The binder covers a patch of a cyanobacterial metal-binding protein where several strands meet their neighboring loops and the proline-rich end of the chain. The surface mixes hydrophobic side chains with scattered charges. The binder is a 64-residue miniprotein with two helices and a small sheet.

Target sequence: MAQHVLIVCEACGSDKKTPGDTPGKRLMRQLQVLHQQWPRRAELDLETTGCLCVCDRPCAIAFVGTHKPSFLFGDLSPETSAEDLLIAAELYLDKADGMVPAYDLPLPLRSRRIARIPAAP

Starting binder: SKKEKEYLKEMYKLFKEFFEKRGYEIYLDKNSVYVYDENGEPYYLFKSKGDAELTRKVIERYYR

The predicted pose of the binder on its target:
């Protein structure tokens, strides 16, 4: 059975002077609220990573799915991205090959896909 | 910075075996590591050093 994960980088956004409440933590909190209410929550795990010091593109996330390429997004607004990310997650879940065309993505995400990792065998 | 450059070189070495085993050729540019898909599109591209750590964690946890 395919398993899908949305990973949120909690460290991104700052090597700055406010390490306690990073943009990634704010985004994850919103995602957790929406995910809890989301009928498809069993199809997508939410995870965090504590990547430090090398991220300067808050907020950053990754979609990962078995037998699908992984997609990384950056420069996401912590305030408005959570709903768009779940819309994108539904598209990613529903594409058997995981290849979501950019024009199908919510507008704020279209230019913010920064990496694609080929599918695991 | 110097740490960023060393990190990108580590990412390149770490992933070279992974991608070549799958028939992909990867490239190191000054600010990114990337690979071309079957359509000739690059699809592992850093625009900054921060992208690399997320990519590394994804590969290490979900691809190996």
């Amino acid at each position: 059975m395919a398993q899908h994960v949305l990973i949120v980088c909690e460290a991104c956004g700052s090597d700055k002077k406010t390490p306690g409440d990073t943009p990634g933590k704010r985004l994850m909190r919103q995602l957790q609220v929406l995910h809890q209410q989301w009928p498809r929550r069993a199809e997508l795990d939410l995870e965090t990573t504590g990547c430090l010091c090398v991220c300067d593109r808050p907020c950053a996330i990754a979609f990962v799915g078995t037998h699908k390429p992984s997609f990384l997004f950056g420069d996401l607004s912590p305030e408005t991205s959570a709903e768009d990310l779940l819309i994108a997650a539904e598209l990613y879940l529903d594409k058997a090959d995981g290849m979501v065309p950019a024009y199908d993505l919510p507008l704020p995400l279209r230019s913010r896909r920064i990496a694609r990792i080929p599918a695991a065998p | 910075s110097k740490k960023e450059k060393e990190y990108l070189k580590e990412m390149y070495k770490l992933f070279k075996e992974f991608f070549e085993k799958r028939g992909y050729e990867i490239y190191l540019d000054k600010n990114s590591v990337y690979v071309y898909d079957e359509n000739g599109e690059p699809y592992y591209l850093f625009k900054s050093k921060g992208d690399a750590e997320l990519t590394r964690k994804v590969i290490e946890r979900y691809y190996r």

All structures and binding outcomes here are computed predictions, not measurements. Each variant is built on the baseline, the best design so far, and compared with it. Residues belong to the binder unless marked as the target's.

## Variant 1

Does E53D+K57R affect binding? Both sit in the second helix, where Glu53 has no steady target contact and Lys57 grazes target Thr49, Gly50 and Cys51.

It doesn't appear to in the prediction, so the starting design remains the baseline. Arg57 hydrogen-bonds to target Thr49 and packs on target Leu52, while Asp53 only brushes the surface. Asp51 stops packing against the target's Arg57, which may offset the gains.

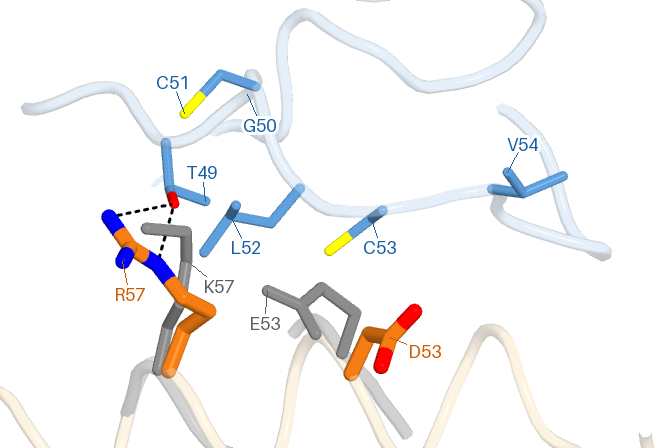
K57R and E53D near target Thr49 through Val54, with old side chains gray, new ones orange and target residues blue. Throughout, dashed lines are the polar contacts of just the one model drawn; the discussion ignores those that don't recur across predictions.

## Variant 2

With L8I+Y24F+P42K+Y44H, would predicted binding get stronger? Loop residue Tyr24 rests on target Pro118, and Tyr44 in the third strand skims target Ala115 and Arg116. Leu8 in the first helix and Pro42 in the third strand make no steady contact.

Yes, predicted binding gets much stronger, and this becomes the baseline. Lys42 and His44 form backbone hydrogen bonds with target Arg116, Phe24 touches target Pro118 and Pro121, and Ile8 stays out of contact. Proline lacks a backbone NH, so replacing it may help the strand pair with the target, though no single mutation can be credited.

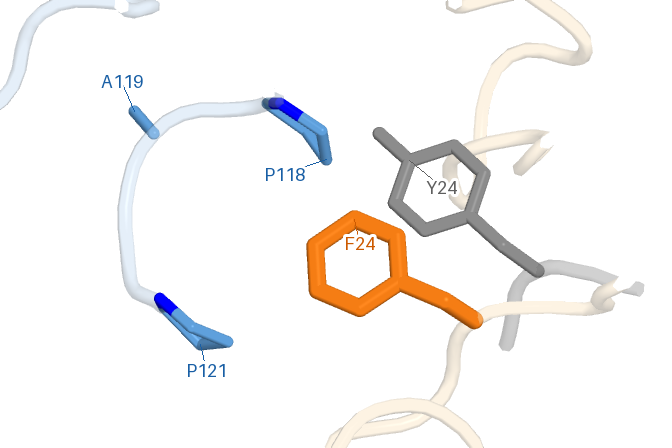
Y24F beside target Pro118, Ala119 and Pro121.

## Variant 3

True or false: L14K+E53K would outperform the baseline? Leu14, in the first helix, has no steady target contact, and Glu53 now grazes target Cys51 and Leu52.

True, predicted binding improves, and both mutations are carried forward. Lys14 makes no steady contact, Lys53 only brushes target Cys53 and Val54, and Leu54 loses its packing on target Ala60. These contacts don't explain the gain.

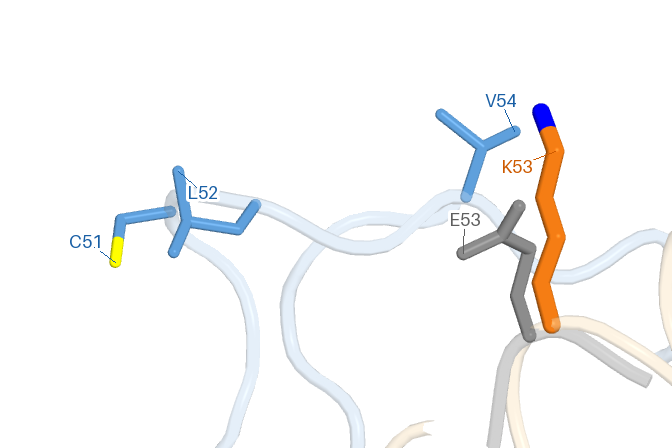
E53K beside target Cys51, Leu52 and Val54.

## Variant 4

Does V35F+D51V reduce predicted affinity? Val35, in the second strand, packs on target Pro118. Asp51, in the second helix, lies near the like charge of target Asp56, but forms a salt bridge with target Arg57 and packs on it and target Ile114.

Yes, predicted affinity falls sharply, and no reliable binding position emerges. Valine cannot keep the salt bridge, and phenylalanine may be too bulky for position 35.

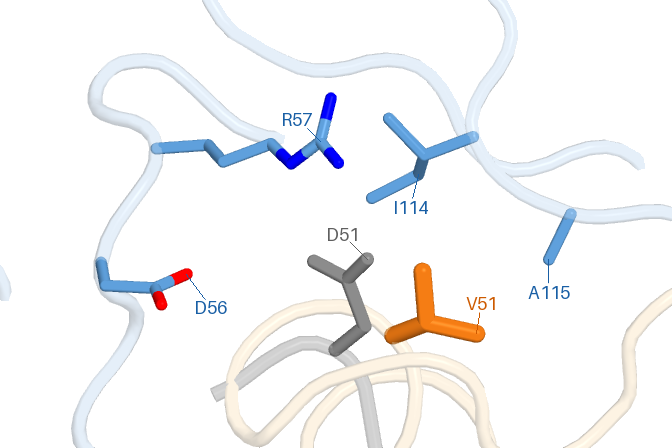
D51V overlaid on the baseline's pose, near target Asp56, Arg57 and Ile114.

## Variant 5

Is F19Y+L45Y+D51A+L54Y beneficial, detrimental or neutral? Besides changing Asp51, the partner of target Arg57, it replaces Phe19 (first helix), Leu45 (third strand) and Leu54 (second helix), which pack on target Pro118, Ile117 and Leu72, respectively.

Strongly detrimental in the prediction, which cannot place the binder with confidence. The tyrosines may crowd hydrophobic contacts with extra bulk and hydroxyl groups, while alanine gives up the salt bridge.

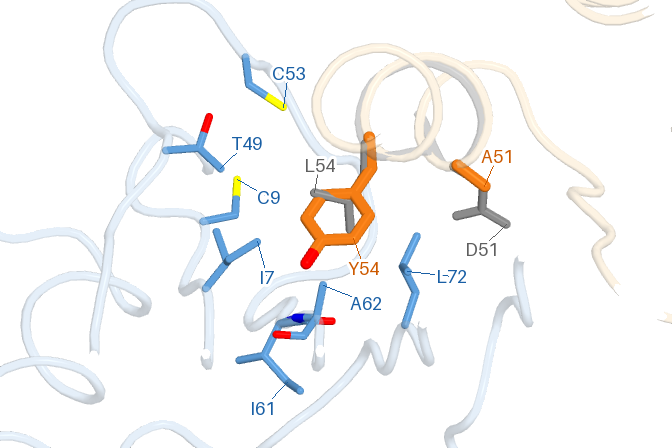
L54Y and D51A overlaid on the baseline's pose, near target Cys53, Ala62 and Leu72.

## Variant 6

Gain, loss or no change from R22Y+E41F? Arg22, in the first helix, leans on target Pro121, and Glu41, in the third strand, forms a salt bridge with target Arg116.

A predicted loss. Tyr22 still packs on the proline, but Phe41 finds no steady partner. The missing charge pair is the likelier cause, although neither mutation is tested alone.

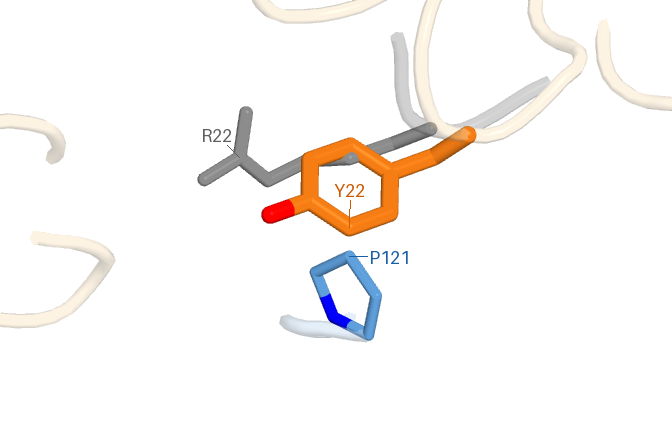
R22Y beside target Pro121.

## Variant 7

Does F19I+L54F+R61Y+Y62F affect binding? Phe19 and Leu54 touch target Pro118 and Leu72. In the second helix, Arg61 forms a salt bridge with target Glu47 and hydrogen-bonds to target Thr49 and the Thr48 backbone. Tyr62 also hydrogen-bonds to that glutamate, and lies on target Val5, Ile7 and Val64.

It seems to: predicted binding weakens greatly, leaving no trustworthy pose. Losing both the positive charge at 61 and the hydroxyl at 62 may deprive target Glu47 of its partners.

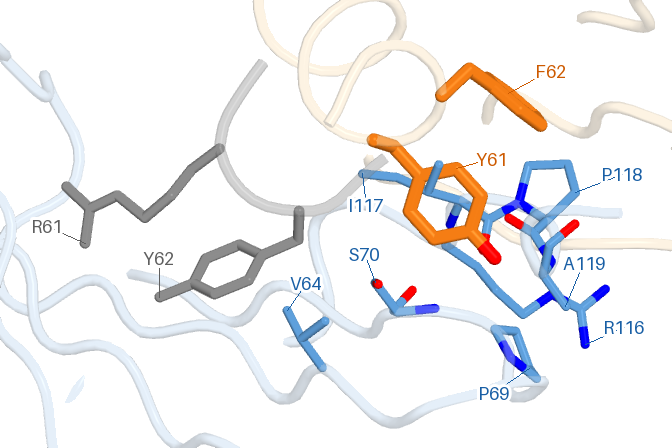
Y62F and R61Y overlaid on the baseline's pose, near target Val64, Ser70 and Ile117.

## Variant 8

Would D51M+Y63T strengthen modelled binding? Asp51 pairs with target Arg57. Tyr63, just past the second helix, packs on target Ser70, Ile117, Pro118 and Ala120, and hydrogen-bonds to that serine and the backbone of target Ile117 and Pro118.

No, predicted binding weakens greatly instead. The binder shifts, with Met51 on target Ala60 and Thr63 out of steady contact. Glu41 and Lys42 let go of target Arg116, and Val35 leaves target Pro118. New contacts, including a salt bridge from Asp37 to target Arg116, apparently cannot compensate. Threonine has a hydroxyl but probably lacks the necessary reach.

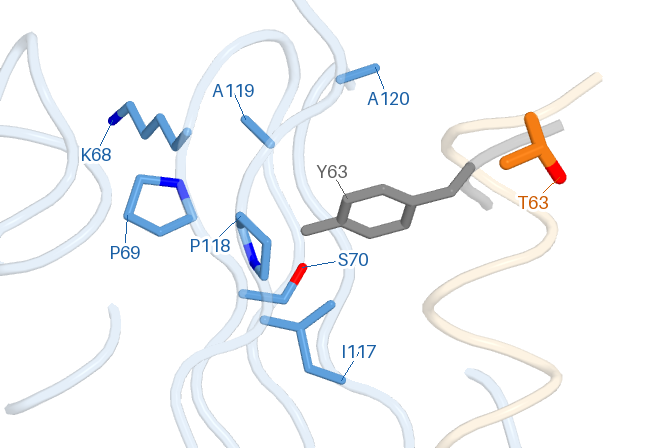
Y63T near target Ser70, Ile117, Pro118 and Ala120.

## Variant 9

True or false: G50N+K57L+R61L+Y63L would beat the baseline? In the second helix, Gly50 skims target Val54 and Asp56, and Lys57 packs on target Leu52. Arg61 and Tyr63 bond to target Glu47 and Ser70.

False, it is predicted to do far worse, with no dependable pose. Leucine side chains can pack but cannot hydrogen-bond, which probably matters at 61 and 63.

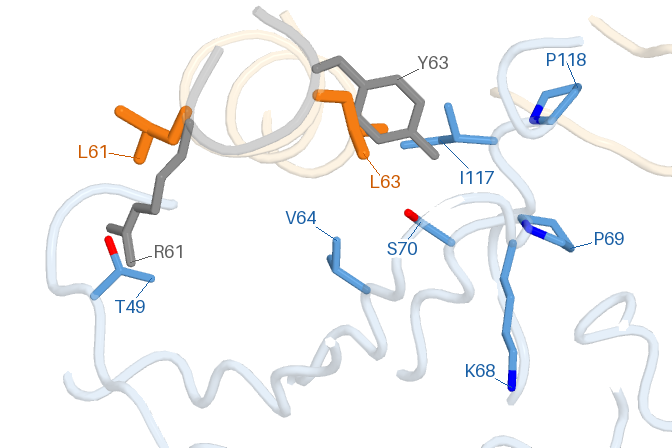
Y63L and R61L near target Thr49, Ser70 and Ile117.

## Variant 10

Does F24L+T55A+R61S+Y63E reduce computed affinity? Phe24 rests on target Pro118 and Thr55, in the second helix, on target Ile117. Arg61 pairs with target Glu47, and Tyr63 lies against the target's tail.

Yes, computed affinity drops steeply, and the binder's placement is uncertain. Serine is short and uncharged, and glutamate puts a charge where a ring met largely nonpolar residues. Either could contribute.

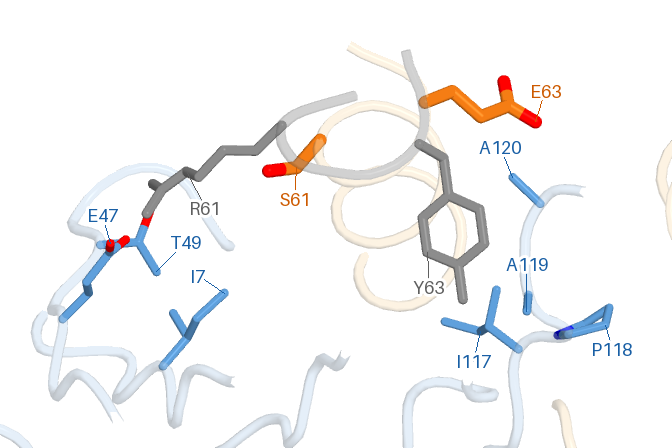
Y63E and R61S near target Glu47, Thr49, Ile117 and Pro118.

## Variant 11

Which describes F19G+Y43W+G50Y+V58W: beneficial, detrimental or neutral? Phe19 touches target Pro118, as does Tyr43 in the third strand, which also packs on target Arg116. Gly50 grazes target Val54 and Asp56, and Val58, in the second helix, meets target Ile117.

Highly detrimental by prediction, with no convincing complex. The larger rings may not fit, and glycine at 19 removes packing and could loosen the helix.

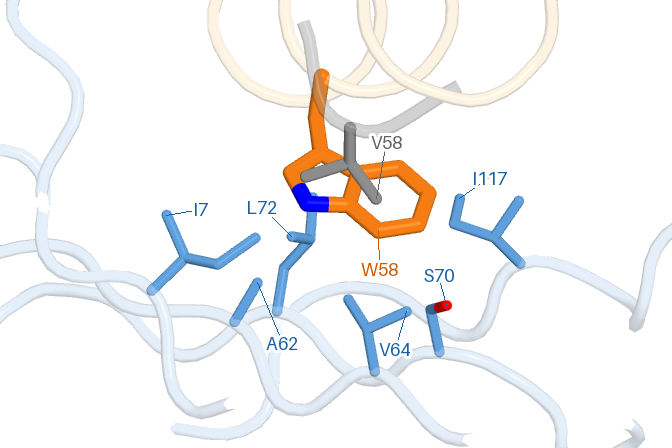
V58W near target Ala62, Val64, Leu72 and Ile117.

## Variant 12

Is D51E+K57R+Y62Q+Y63H a gain, a loss or no change? Asp51 and Lys57 contact target Arg57 and Leu52. The tyrosines cover target Val5, Ile7, Val64 and the tail.

A large predicted loss. The pose moves, and Glu51 and His63 merely graze target Ile114 and Ala120. Gln62 hydrogen-bonds to target Ser70 and the Pro118 backbone, the binder's Arg57 pairs with target Glu47, and Val58 and Arg61 take up hydrophobic contacts. Lys42 and Arg61 lose their bonds to target Arg116 and Thr48. Even glutamate, with aspartate's charge, does not keep the salt bridge here, suggesting that geometry matters too.

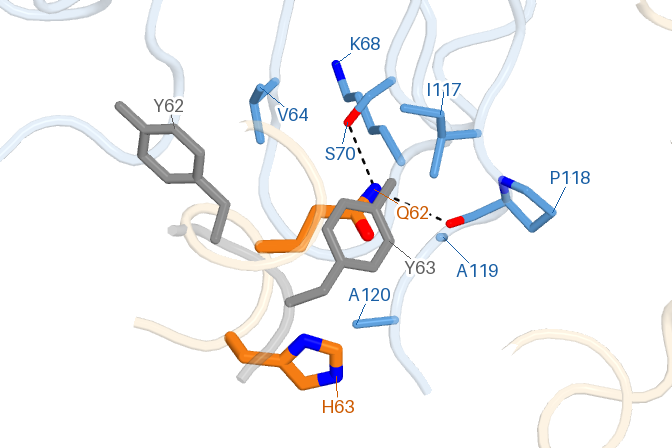
Y62Q and Y63H near target Val64, Ser70, Pro118 and Ala120.

## Variant 13

Does F19V+R22N+E41Q+S48P alter binding? Phe19 and Arg22 rest on target Pro118 and Pro121, Glu41 pairs with target Arg116, and loop residue Ser48 brushes target Asp56.

It seems to: modelled binding is far weaker, without a reliable pose. Glutamine keeps glutamate's shape but not its charge, and the shorter residues at 19 and 22 may not reach the prolines.

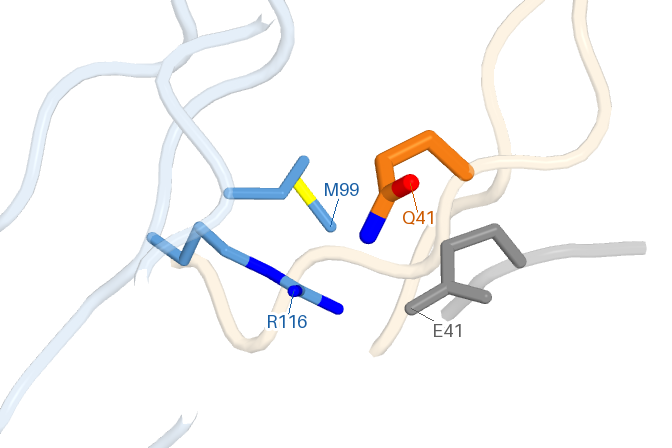
E41Q overlaid on the baseline's pose, near target Met99 and Arg116.

## Variant 14

If the binder carried F19M+V58T+R61I+Y62F, would it be predicted to bind more tightly? Phe19 and Val58 pack on target Pro118 and Ile117, while Arg61 and Tyr62 both bond to target Glu47.

No, it is expected to bind far more weakly. In a shifted pose, Thr58 meets target Leu52, Ile61 meets target Thr49, and Phe62 lies on target Ala62, Val64, Ser70 and Ile117. Arg64 takes over target Glu47, but Met19, Arg22, Phe24 and Val35 all lose their packing on the tail's prolines, which plausibly accounts for the decline.

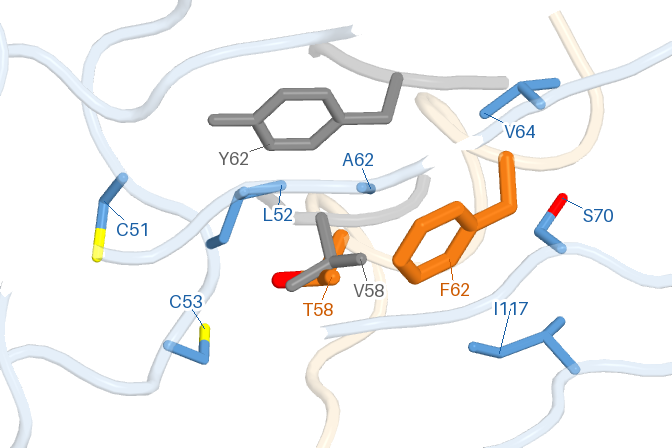
Y62F and V58T near target Leu52, Val64 and Ile117, with the old binder laid onto the new pose.

## Variant 15

True or false: G40D+E41K+H44E+Y62F would outperform the baseline? In the third strand, Gly40 has no steady contact, while Glu41 holds target Arg116 by charge and His44 holds it backbone to backbone. Tyr62 hydrogen-bonds to target Glu47.

False, it falls far behind in the prediction and has no confident placement. Lysine at 41 may repel the arginine, and Phe62 lacks the bonding hydroxyl.

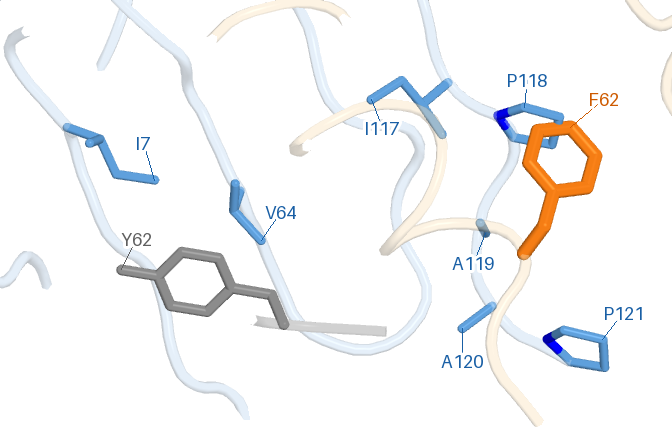
Y62F overlaid on the baseline's pose, near target Ile7, Val64 and Ile117.

## Variant 16

Does Y43K+T55D+I59L+Y63D reduce modelled affinity? Tyr43 packs on target Arg116 and Pro118. Thr55, its helix neighbor Ile59, and Tyr63 all touch target Ile117.

Yes, predicted affinity is much lower, and no clear binding position is found. Aspartates beside a hydrophobic isoleucine are probably costly to bury, and Lys43 would bring a positive charge toward the arginine.

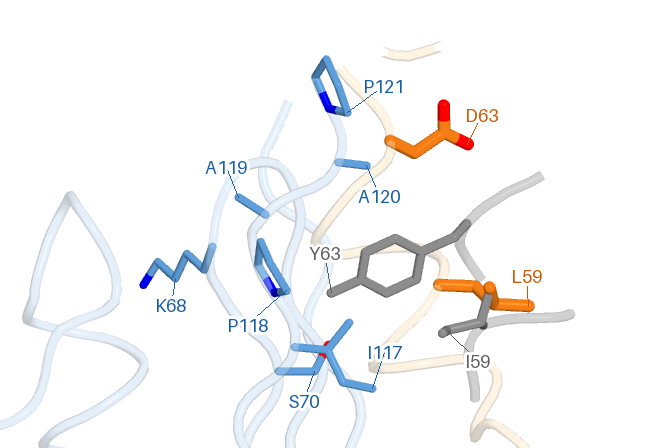
Y63D and I59L overlaid on the baseline's pose, near target Ser70, Ile117 and Pro118.

## Variant 17

Is Y43K+L45V+G50Y+Y62T beneficial, detrimental or neutral? Tyr43 and Leu45 line target Arg116 through Pro118, Gly50 skims target Val54 and Asp56, and Tyr62 covers target Val5, Ile7 and Val64.

Severely detrimental as modelled, with the pose left uncertain. The changes at 43, 45 and 62 probably remove hydrophobic packing, while Tyr50 may lack room.

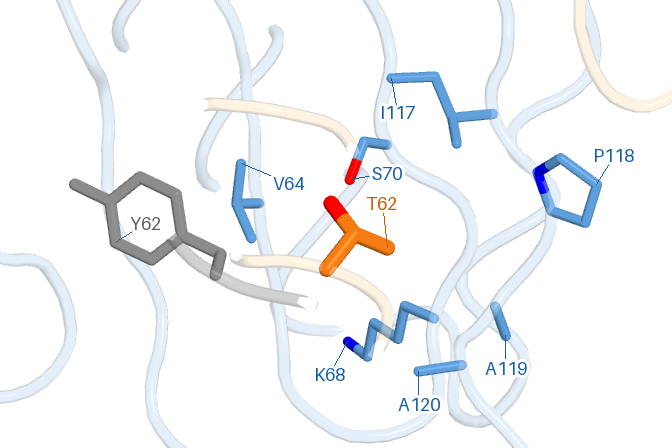
Y62T overlaid on the baseline's pose, near target Val64, Ser70 and Ile117.

## Variant 18

Gain, loss or no change from F24M+R61K? Phe24 packs on target Pro118, and Arg61 bonds to target Glu47, Thr48 and Thr49.

Essentially no predicted change, so the baseline stays. Met24 keeps the proline contact, and Lys61 keeps the salt bridge but not the hydrogen bonds to the threonines. This suggests that charge is the main requirement at 61, and that 24 needs no ring.

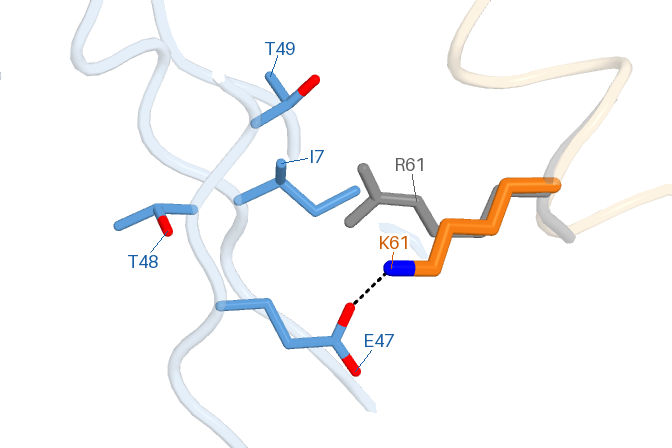
R61K near target Glu47, Thr48 and Thr49.

## Variant 19

Does F24I+H44E+L45P+T55V affect binding? Phe24 rests on target Pro118, His44 pairs with the backbone of target Arg116, and Leu45 and Thr55 pack on target Ile117.

It seems to: predicted binding weakens drastically, and no credible pose remains. Proline at 45 may distort the strand that pairs with the target, though the other mutations could share responsibility.

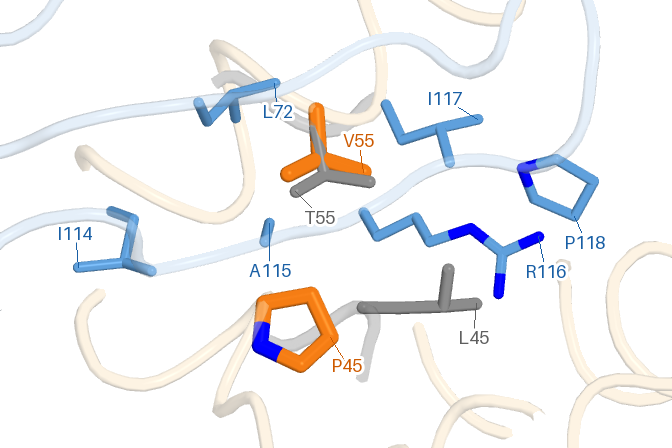
T55V and L45P near target Leu72, Arg116 and Ile117.

## What this target wants

The best design is variant 3, which carries L8I+L14K+Y24F+P42K+Y44H+E53K and is predicted to bind far better than the starting binder.

Final binder: SKKEKEYIKEMYKKFKEFFEKRGFEIYLDKNSVYVYDENGEKYHLFKSKGDAKLTRKVIERYYR

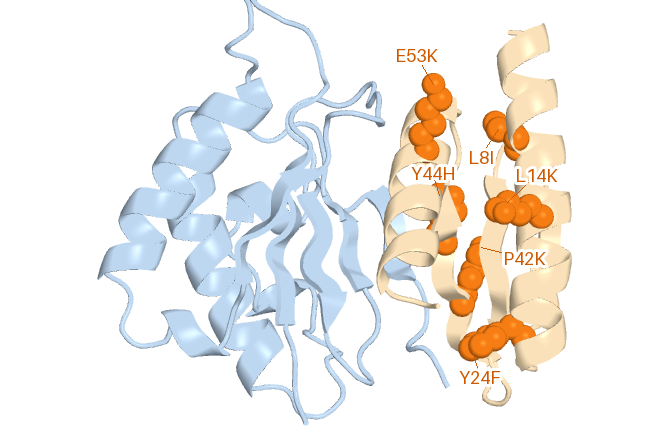
The final complex, with the target pale blue, the binder pale orange and side chains that differ from the start as orange spheres.

The predictions favor a binder that wraps the target's last strand and tail. Backbone hydrogen bonds from positions 42 and 44 hold target Arg116, helped by a negative charge at 41. Leu45, Thr55, Val58 and Ile59 supply compact, uncharged packing around target Ile117. Phe19, Val35, Tyr43 and either phenylalanine or methionine at 24 surround target Pro118.

Elsewhere, the models favor aspartate at 51 facing target Arg57, leucine at 54 against target Leu72, and arginine or lysine at 61 facing target Glu47. Tyrosines at 62 and 63 combine broad packing with hydrogen bonds. Positions 53 and 57 appear more tolerant.

The predictions argue against proline in the pairing strand, charges or bulky rings around target Ile117, and broken salt bridges. Every variant that replaces Phe19, Asp51, Tyr62 or Tyr63 is predicted to bind far more weakly, but each also carries other mutations, so their individual importance remains an inference.